Q: A tryptophan marks this site on the HTH-type transcriptional repressor KstR2, sharing a mostly helical surface with serines, nonpolar side chains and an arginine.

The target is: MAADWREFGDDTLNAPLRAALECFAAHGYHGTSIRMVADVAGLSVPGLYHHHRSKQELLNKVVGAAMDELLAHTRAAAEDSDGTPAGRFDNIVTALILFHLSRRQHAFVASTEMRSMNPEVRAVHVASRDEEQEMISSAIAEGNESGEFDCPSPVDAARAVSSLCVSIANWYRPGGALDPNDIVAQYLGFCRSIAGRLDDAPAPRG

The starting minibinder, 79 residues long, is: GLSPAERLREIIRQMIRNGDLPPDYEDFFDAAERRRRRRGESDSLFAALFRAARALGPEAARAQFEVFFQEDYGVDLRR

Computed backbone of the complex, before any changes:
Amino acid sequence: MAADWREFGDDTLNAPLRAALECFAAHGYHGTSIRMVADVAGLSVPGLYHHHRSKQELLNKVVGAAMDELLAHTRAAAEDSDGTPAGRFDNIVTALILFHLSRRQHAFVASTEMRSMNPEVRAVHVASRDEEQEMISSAIAEGNESGEFDCPSPVDAARAVSSLCVSIANWYRPGGALDPNDIVAQYLGFCRSIAGRLDDAPAPRG
Amino acid sequence: GLSPAERLREIIRQMIRNGDLPPDYEDFFDAAERRRRRRGESDSLFAALFRAARALGPEAARAQFEVFFQEDYGVDLRR
């Protein structure tokens, strides 16, 4: 995985966590019971408790896995860039788009259920989300200085970019009429527009 | 010409006429626009949402409006 940030293989969730993910995505946190998760996982309730002690722990681990994987991919994408702010922006945003295409349920639960966590645990995952948005906003801010972007508010642009990418998980259906490569290209274009990315470098004599 | 916010309002109205959005979405747009203005934010997100709505079809556009209105501006869309 470290070699190619564009690829999303099998997730790292064990069977109980995958069952929890499915239940949370289908019923919401409050609509999910421990018995429901145990049933989907093929475990007794005591068997599920051997792995995980509470519904809160299940949510924390499911969301945490999603946030860790997203950050791992976006960090690797940034490191693999050509070293320019615009190149770093493109790579980070591409990784973000691909995550929401490849990990739809994970992204959906992370987005919609983080508020269902106990405050202390939620704060950790909010910090991870804020790190993700900071990577985007700092690339834009540096690009403003270099002349690659014309963006009055890199923080607002980063938030808007994140919002567009999150929305993919709400509507995208694998195997439908839309080619994922086209979606990546289209959404990258939208995100560049939000950030005020300028076209190719100005003509040499200007 | 129309501002990005005005363009987005027109596409929302068109989607409502076509049955792609509930009529309440125009009120939700107005609430989001008022909050954007109070925050001093540009309407560049509205321009992106307009382009997305035209390019990706009504289901994708609705999903983005839901995220945009609820998560970015705190507008209550639930029934």

How do they meet?

A: Binder A60 and A63, in helix 4, lie against that tryptophan, target W171. Helix 3 and the following loop cover target A160, Y187, F190 and I194, while binder E41 and D72 form salt bridges with target R159. All structures and binding changes here are computed, not measured. Each round compares a mutation with the working design, the best so far.

Q: Evaluate F68P: better binder, worse binder, or equivalent?

A: A far worse binder, by prediction. Binder F68 only grazes target S163, yet with proline no reliable pose emerges. Proline lacks a backbone hydrogen-bond donor and probably disrupts helix 4.

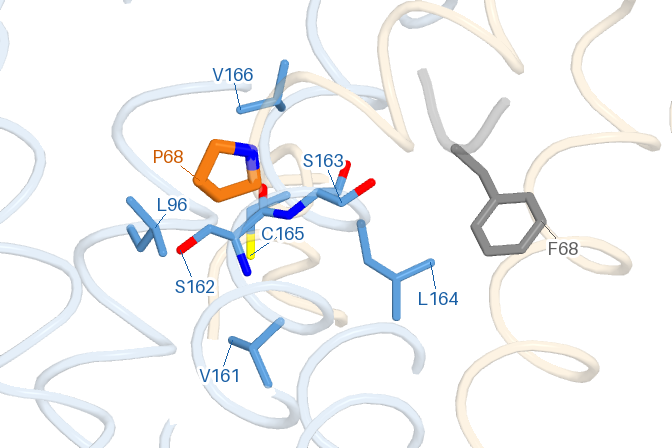
F68P is overlaid on the earlier pose near target S163 and L164, with the old side chain gray, the new orange and target residues blue. The close-ups each come from a single predicted structure, whose polar contacts are dashed; the discussion ignores those that don't recur across predictions.

Q: Does L45D improve binding to the target?

A: No, predicted binding is far worse. Binder L45, in helix 3, rests on target A160, whereas the variant cannot be placed with confidence. A carboxylate likely suits that nonpolar spot poorly.

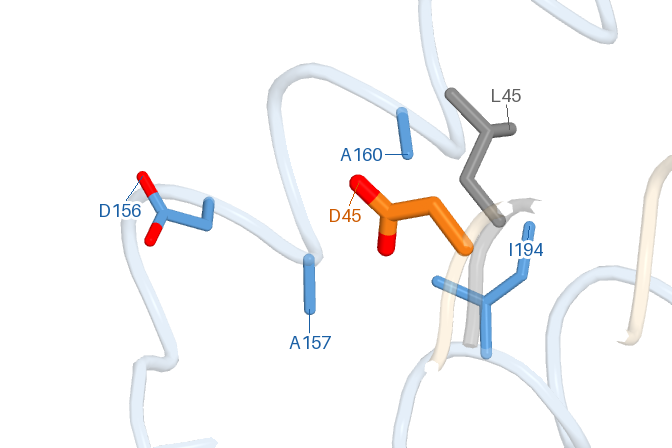
L45D is shown with target D156, A160 and I194.

Q: Can you tell me whether A63T improves or worsens binding?

A: It is predicted to worsen it. Binder A63 fits against target N170 and W171, and threonine leaves the pose uncertain. Its branched side chain may need more room than is available.

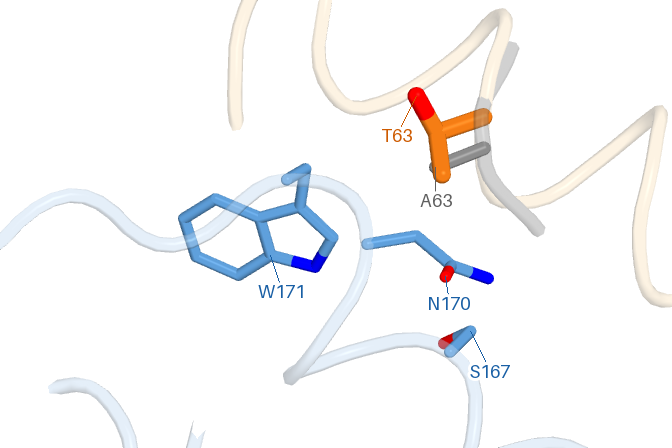
A63T is shown with target S167, N170 and W171.

Q: Does A63Q strengthen the binder's hold?

A: No, modelled binding gets weaker. Alanine's fit against target N170 and W171 again gives way to an uncertain pose. Flexible glutamine also fares badly, suggesting that size or polarity matters beyond branching.

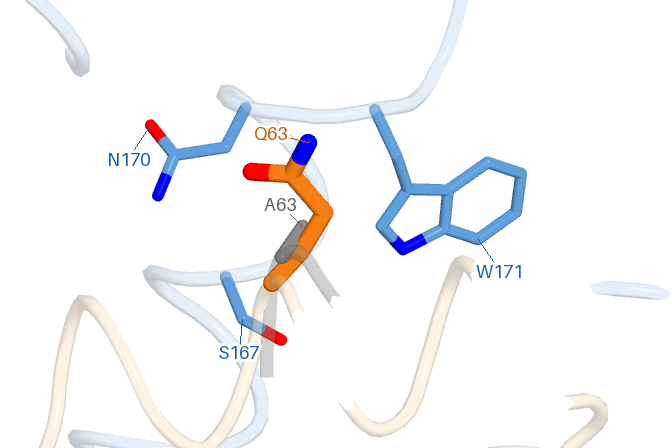
A63Q appears beside target S167, N170 and W171.

Q: Is E59D better, worse, or equivalent?

A: Equivalent in prediction. Either acid at this helix 4 position only brushes target W171, so shortening the side chain probably changes little.

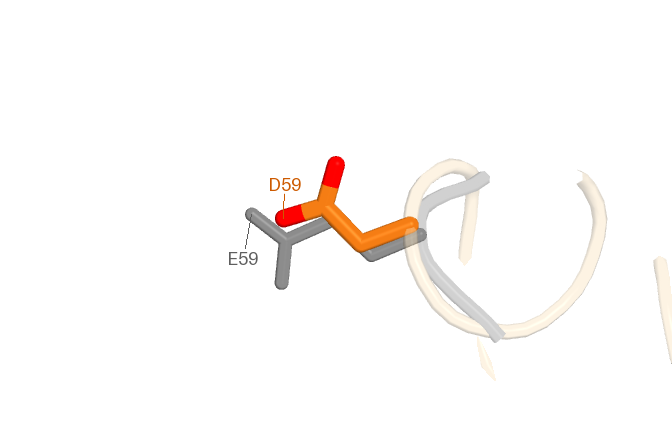
E59D is shown with no target residue close enough to draw.

Q: Does E41K improve binding?

A: No, it is computed to be roughly neutral. This binder loop residue loses its salt bridge with target R159, and lysine rests on target D156, near the arginine's like charge. The pose shifts, separating binder L45 from target A160 and breaking binder D72's hydrogen bond to target S163. The original bridge seems dispensable.

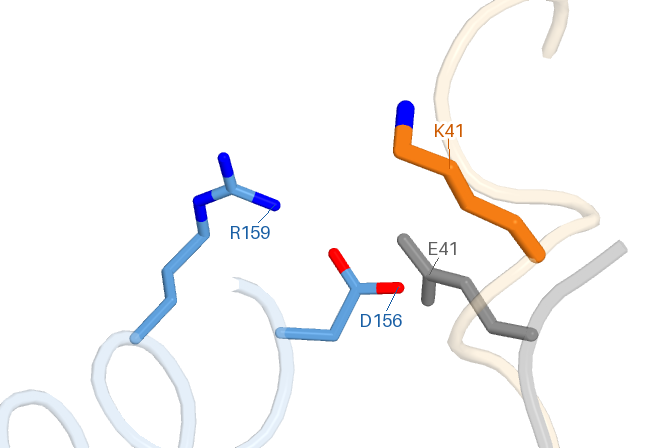
E41K is shown with target D156 and R159.

Q: Does Q64T improve or worsen binding?

A: Neither; the prediction looks neutral. Binder Q64, in helix 4, lies against target L164 and S167, while threonine hydrogen-bonds to S167. The pose moves and binder D72 loses its bond to target S163, so gains and losses may cancel.

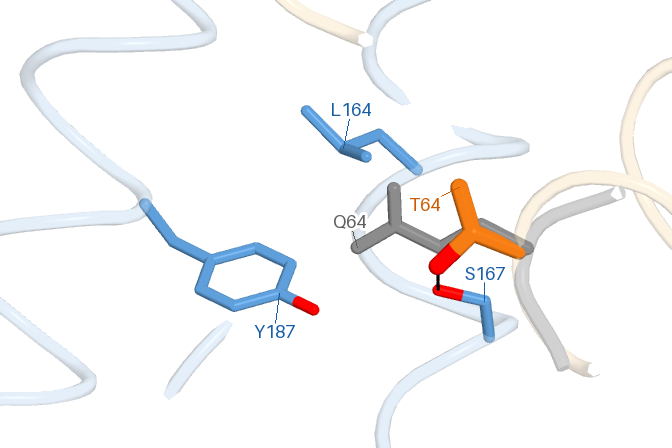
Q64T appears with target L164, S167 and Y187.

Q: Does L56Q strengthen the hold on the target?

A: No, binding is expected to weaken. Binder L56 reaches from a loop to target Y187 and F190, and glutamine yields no dependable pose. Those aromatic rings probably favor a hydrocarbon neighbor over an amide.

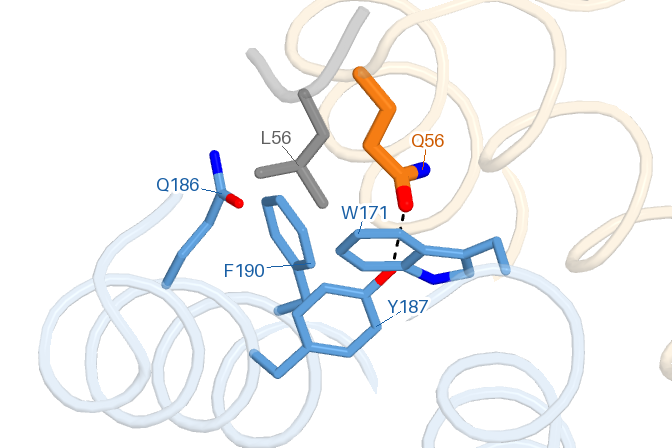
L56Q is shown with target W171, Y187 and F190.

Q: Evaluate L45M: better, worse, or equivalent?

A: Equivalent, as modelled. Methionine keeps leucine's contact with target A160, suggesting that a similarly sized nonpolar side chain serves as well. The working design remains the starting sequence.

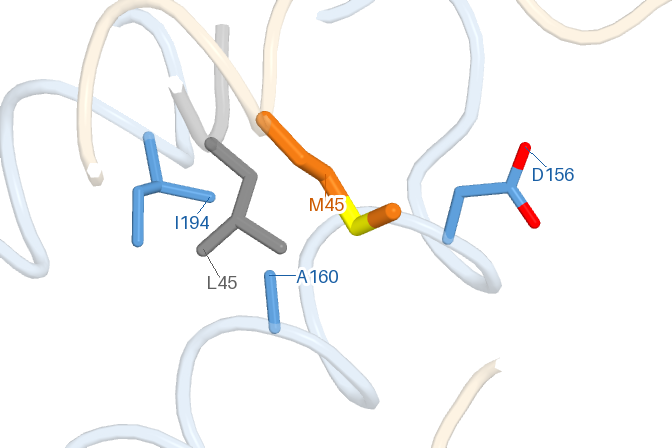
L45M appears with target D156, A160 and I194.

Q: Does F68H improve binding?

A: No, it makes predicted binding worse. Phenylalanine's glancing contact with target S163 hardly explains why histidine leaves the pose unresolved. The nonpolar ring may support the binder's own fold.

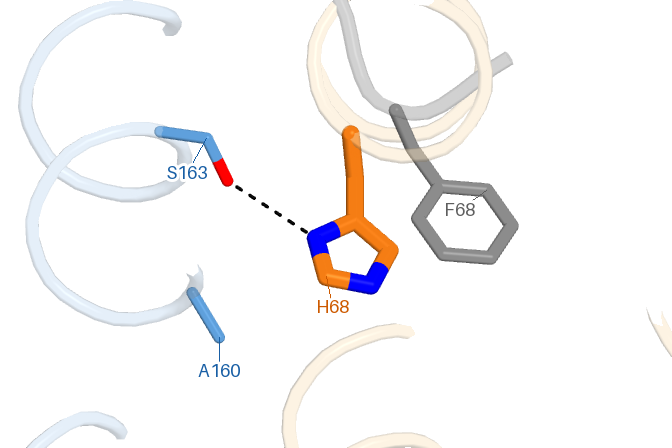
F68H is shown with target A160 and S163.

Q: Can you tell me whether A55G improves or worsens binding?

A: It greatly improves predicted binding. Binder A55, in helix 3, presses on target F190; glycine only skims Q186 and F190, while binder A63 gains contact with target S167. Removing the methyl may let helix 4 settle better, though these contacts scarcely explain so large a gain. A55G enters the working design.

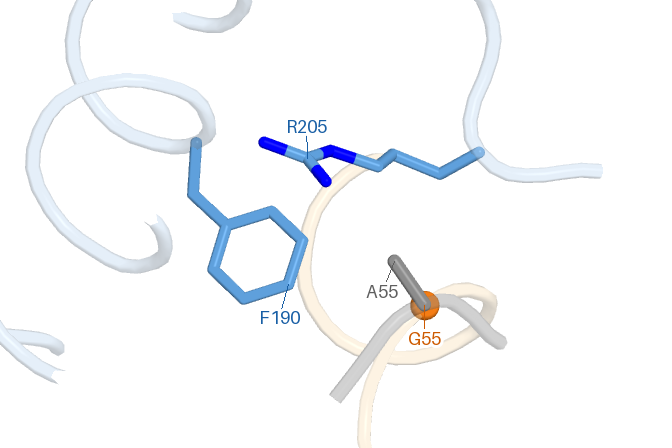
A55G is shown near target F190 and R205, with the old binder overlaid on the new pose.

Q: Does Q64L strengthen the binder's hold?

A: Yes, computed binding is much stronger. Glutamine now contacts target L164, while leucine meets both S163 and L164, probably fitting there without burying a polar amide. Binder L49 replaces L45 against target A160, binder A52 meets target I194, and binder E71 forms a salt bridge with target R129, although binder L56 leaves target Y187. Q64L is carried forward too.

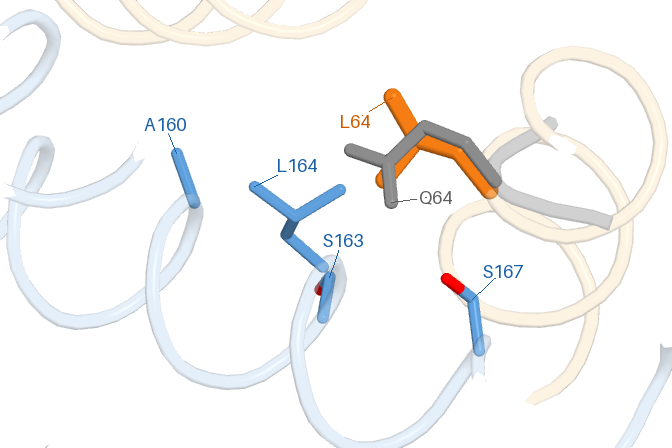
Q64L appears with target A160, S163, L164 and S167.

Q: Is L45Y better, worse, or equivalent?

A: Worse, by prediction. Binder L45 now lies against target D156 and R159. Tyrosine keeps both, reaches A160 and hydrogen-bonds to S163, while binder R78 meets target T112. However, binder L49 loses target A160 and binder E71 loses its bridge to target R129. The larger ring may displace more useful contacts than it adds.

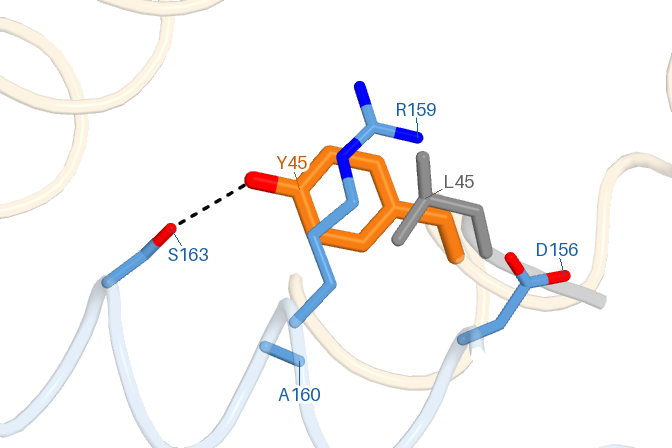
L45Y is shown with target D156, R159, A160 and S163.

Q: Does E71Q improve binding?

A: No, the prediction is roughly neutral. This helix 4 residue trades its salt bridge with target R129 for faint contact with S111, R129, S163 and V166. A new bridge between binder D76 and target R115 may compensate. The working design keeps E71.

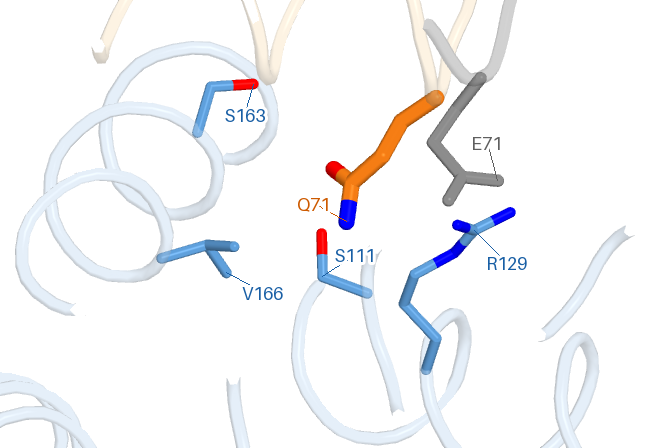
E71Q appears with target S111, R129, S163 and V166.

Q: Does D72N improve or worsen binding?

A: It worsens modelled binding. This binder loop residue gives up its packing and salt bridge with target R159 for a hydrogen bond to S163. Binder L56 and F68 gain contacts, but L49 leaves target A160, and binder E66 and Q70 lose hydrogen bonds to target N170 and the S111 backbone, respectively. The charge probably helps position the wider interface.

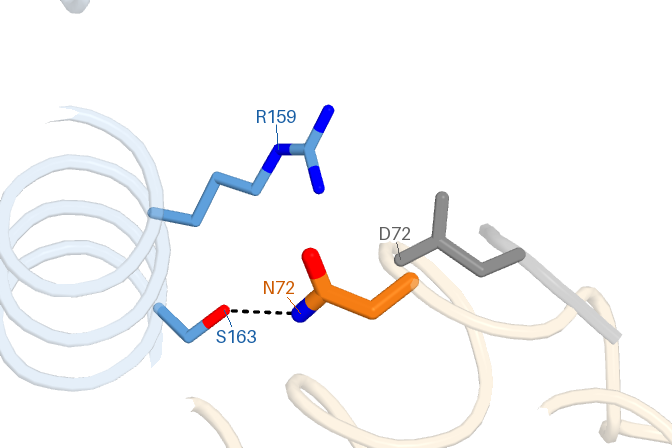
D72N is shown with target R159 and S163.

Q: Does R54L strengthen the hold on the target?

A: No, predicted binding gets weaker. Neither side chain at this helix 3 position touches the target consistently, and binder L45 and L56 even regain target A160 and Y187, respectively. The contacts do not explain the decline.

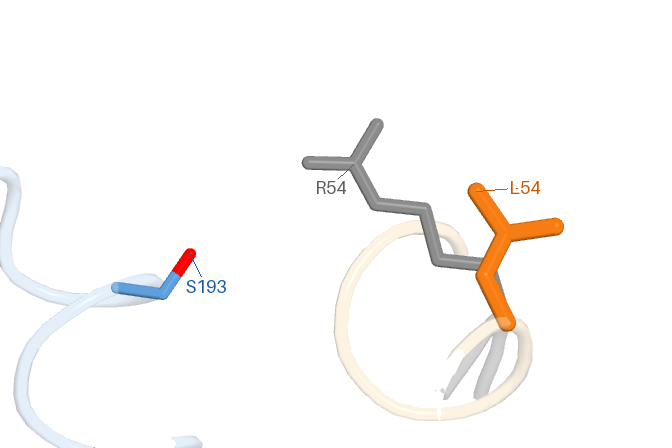
R54L appears with target S193.

Q: Evaluate V67K: better binder, worse binder, or equivalent?

A: Far worse, as computed. Binder V67, in helix 4, nestles among target S163, V166 and S167. Lysine retains those neighbors and hydrogen-bonds to target S111, but the pose shifts. Binder S44 loses target D156, binder L45 leaves target R159, and binder E41 approaches D156's like charge, although binder A48 and R51 gain contacts. A long, charged side chain likely fits this compact site poorly.

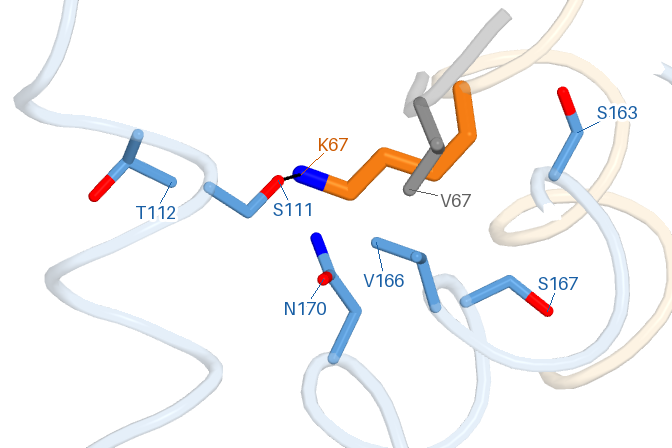
V67K is shown with target S111, S163, V166 and S167.

Q: Which design comes out best overall?

A: A55G+Q64L, with far better predicted binding than the start and a confidently modelled interface.

Its sequence is: GLSPAERLREIIRQMIRNGDLPPDYEDFFDAAERRRRRRGESDSLFAALFRAARGLGPEAARALFEVFFQEDYGVDLRR

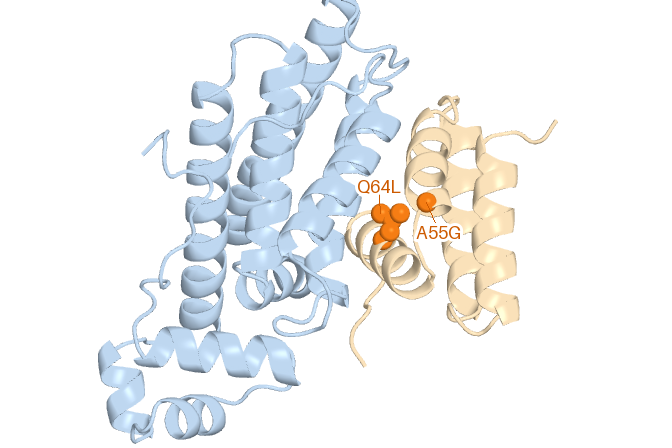
The whole complex shows the target in pale blue and the binder in pale orange, with A55G+Q64L marked by orange spheres.

Q: What does this target want from a binder?

A: The predictions favor a compact, nonpolar face on helix 4: small A60 and A63 against target W171, with binder L64 and V67 covering target S163, L164, V166 and S167. Binder L49, A52 and L56 extend that face over target A160, I194 and F190, respectively. Glycine is favored over alanine at binder position 55, and a medium-sized nonpolar side chain suits position 45.

Around the rim, they favor an acid at binder position 72 facing target R159, whereas the salt bridges from binder E41 and E71 look replaceable. Binder S44, E66 and Q70 supply hydrogen bonds whose individual worth is untested.

They disfavor proline or histidine at binder position 68, larger polar residues at 63, glutamine at 56, aspartate or tyrosine at 45, lysine at 67, and leucine at 54, even though that position makes no steady contact with the target.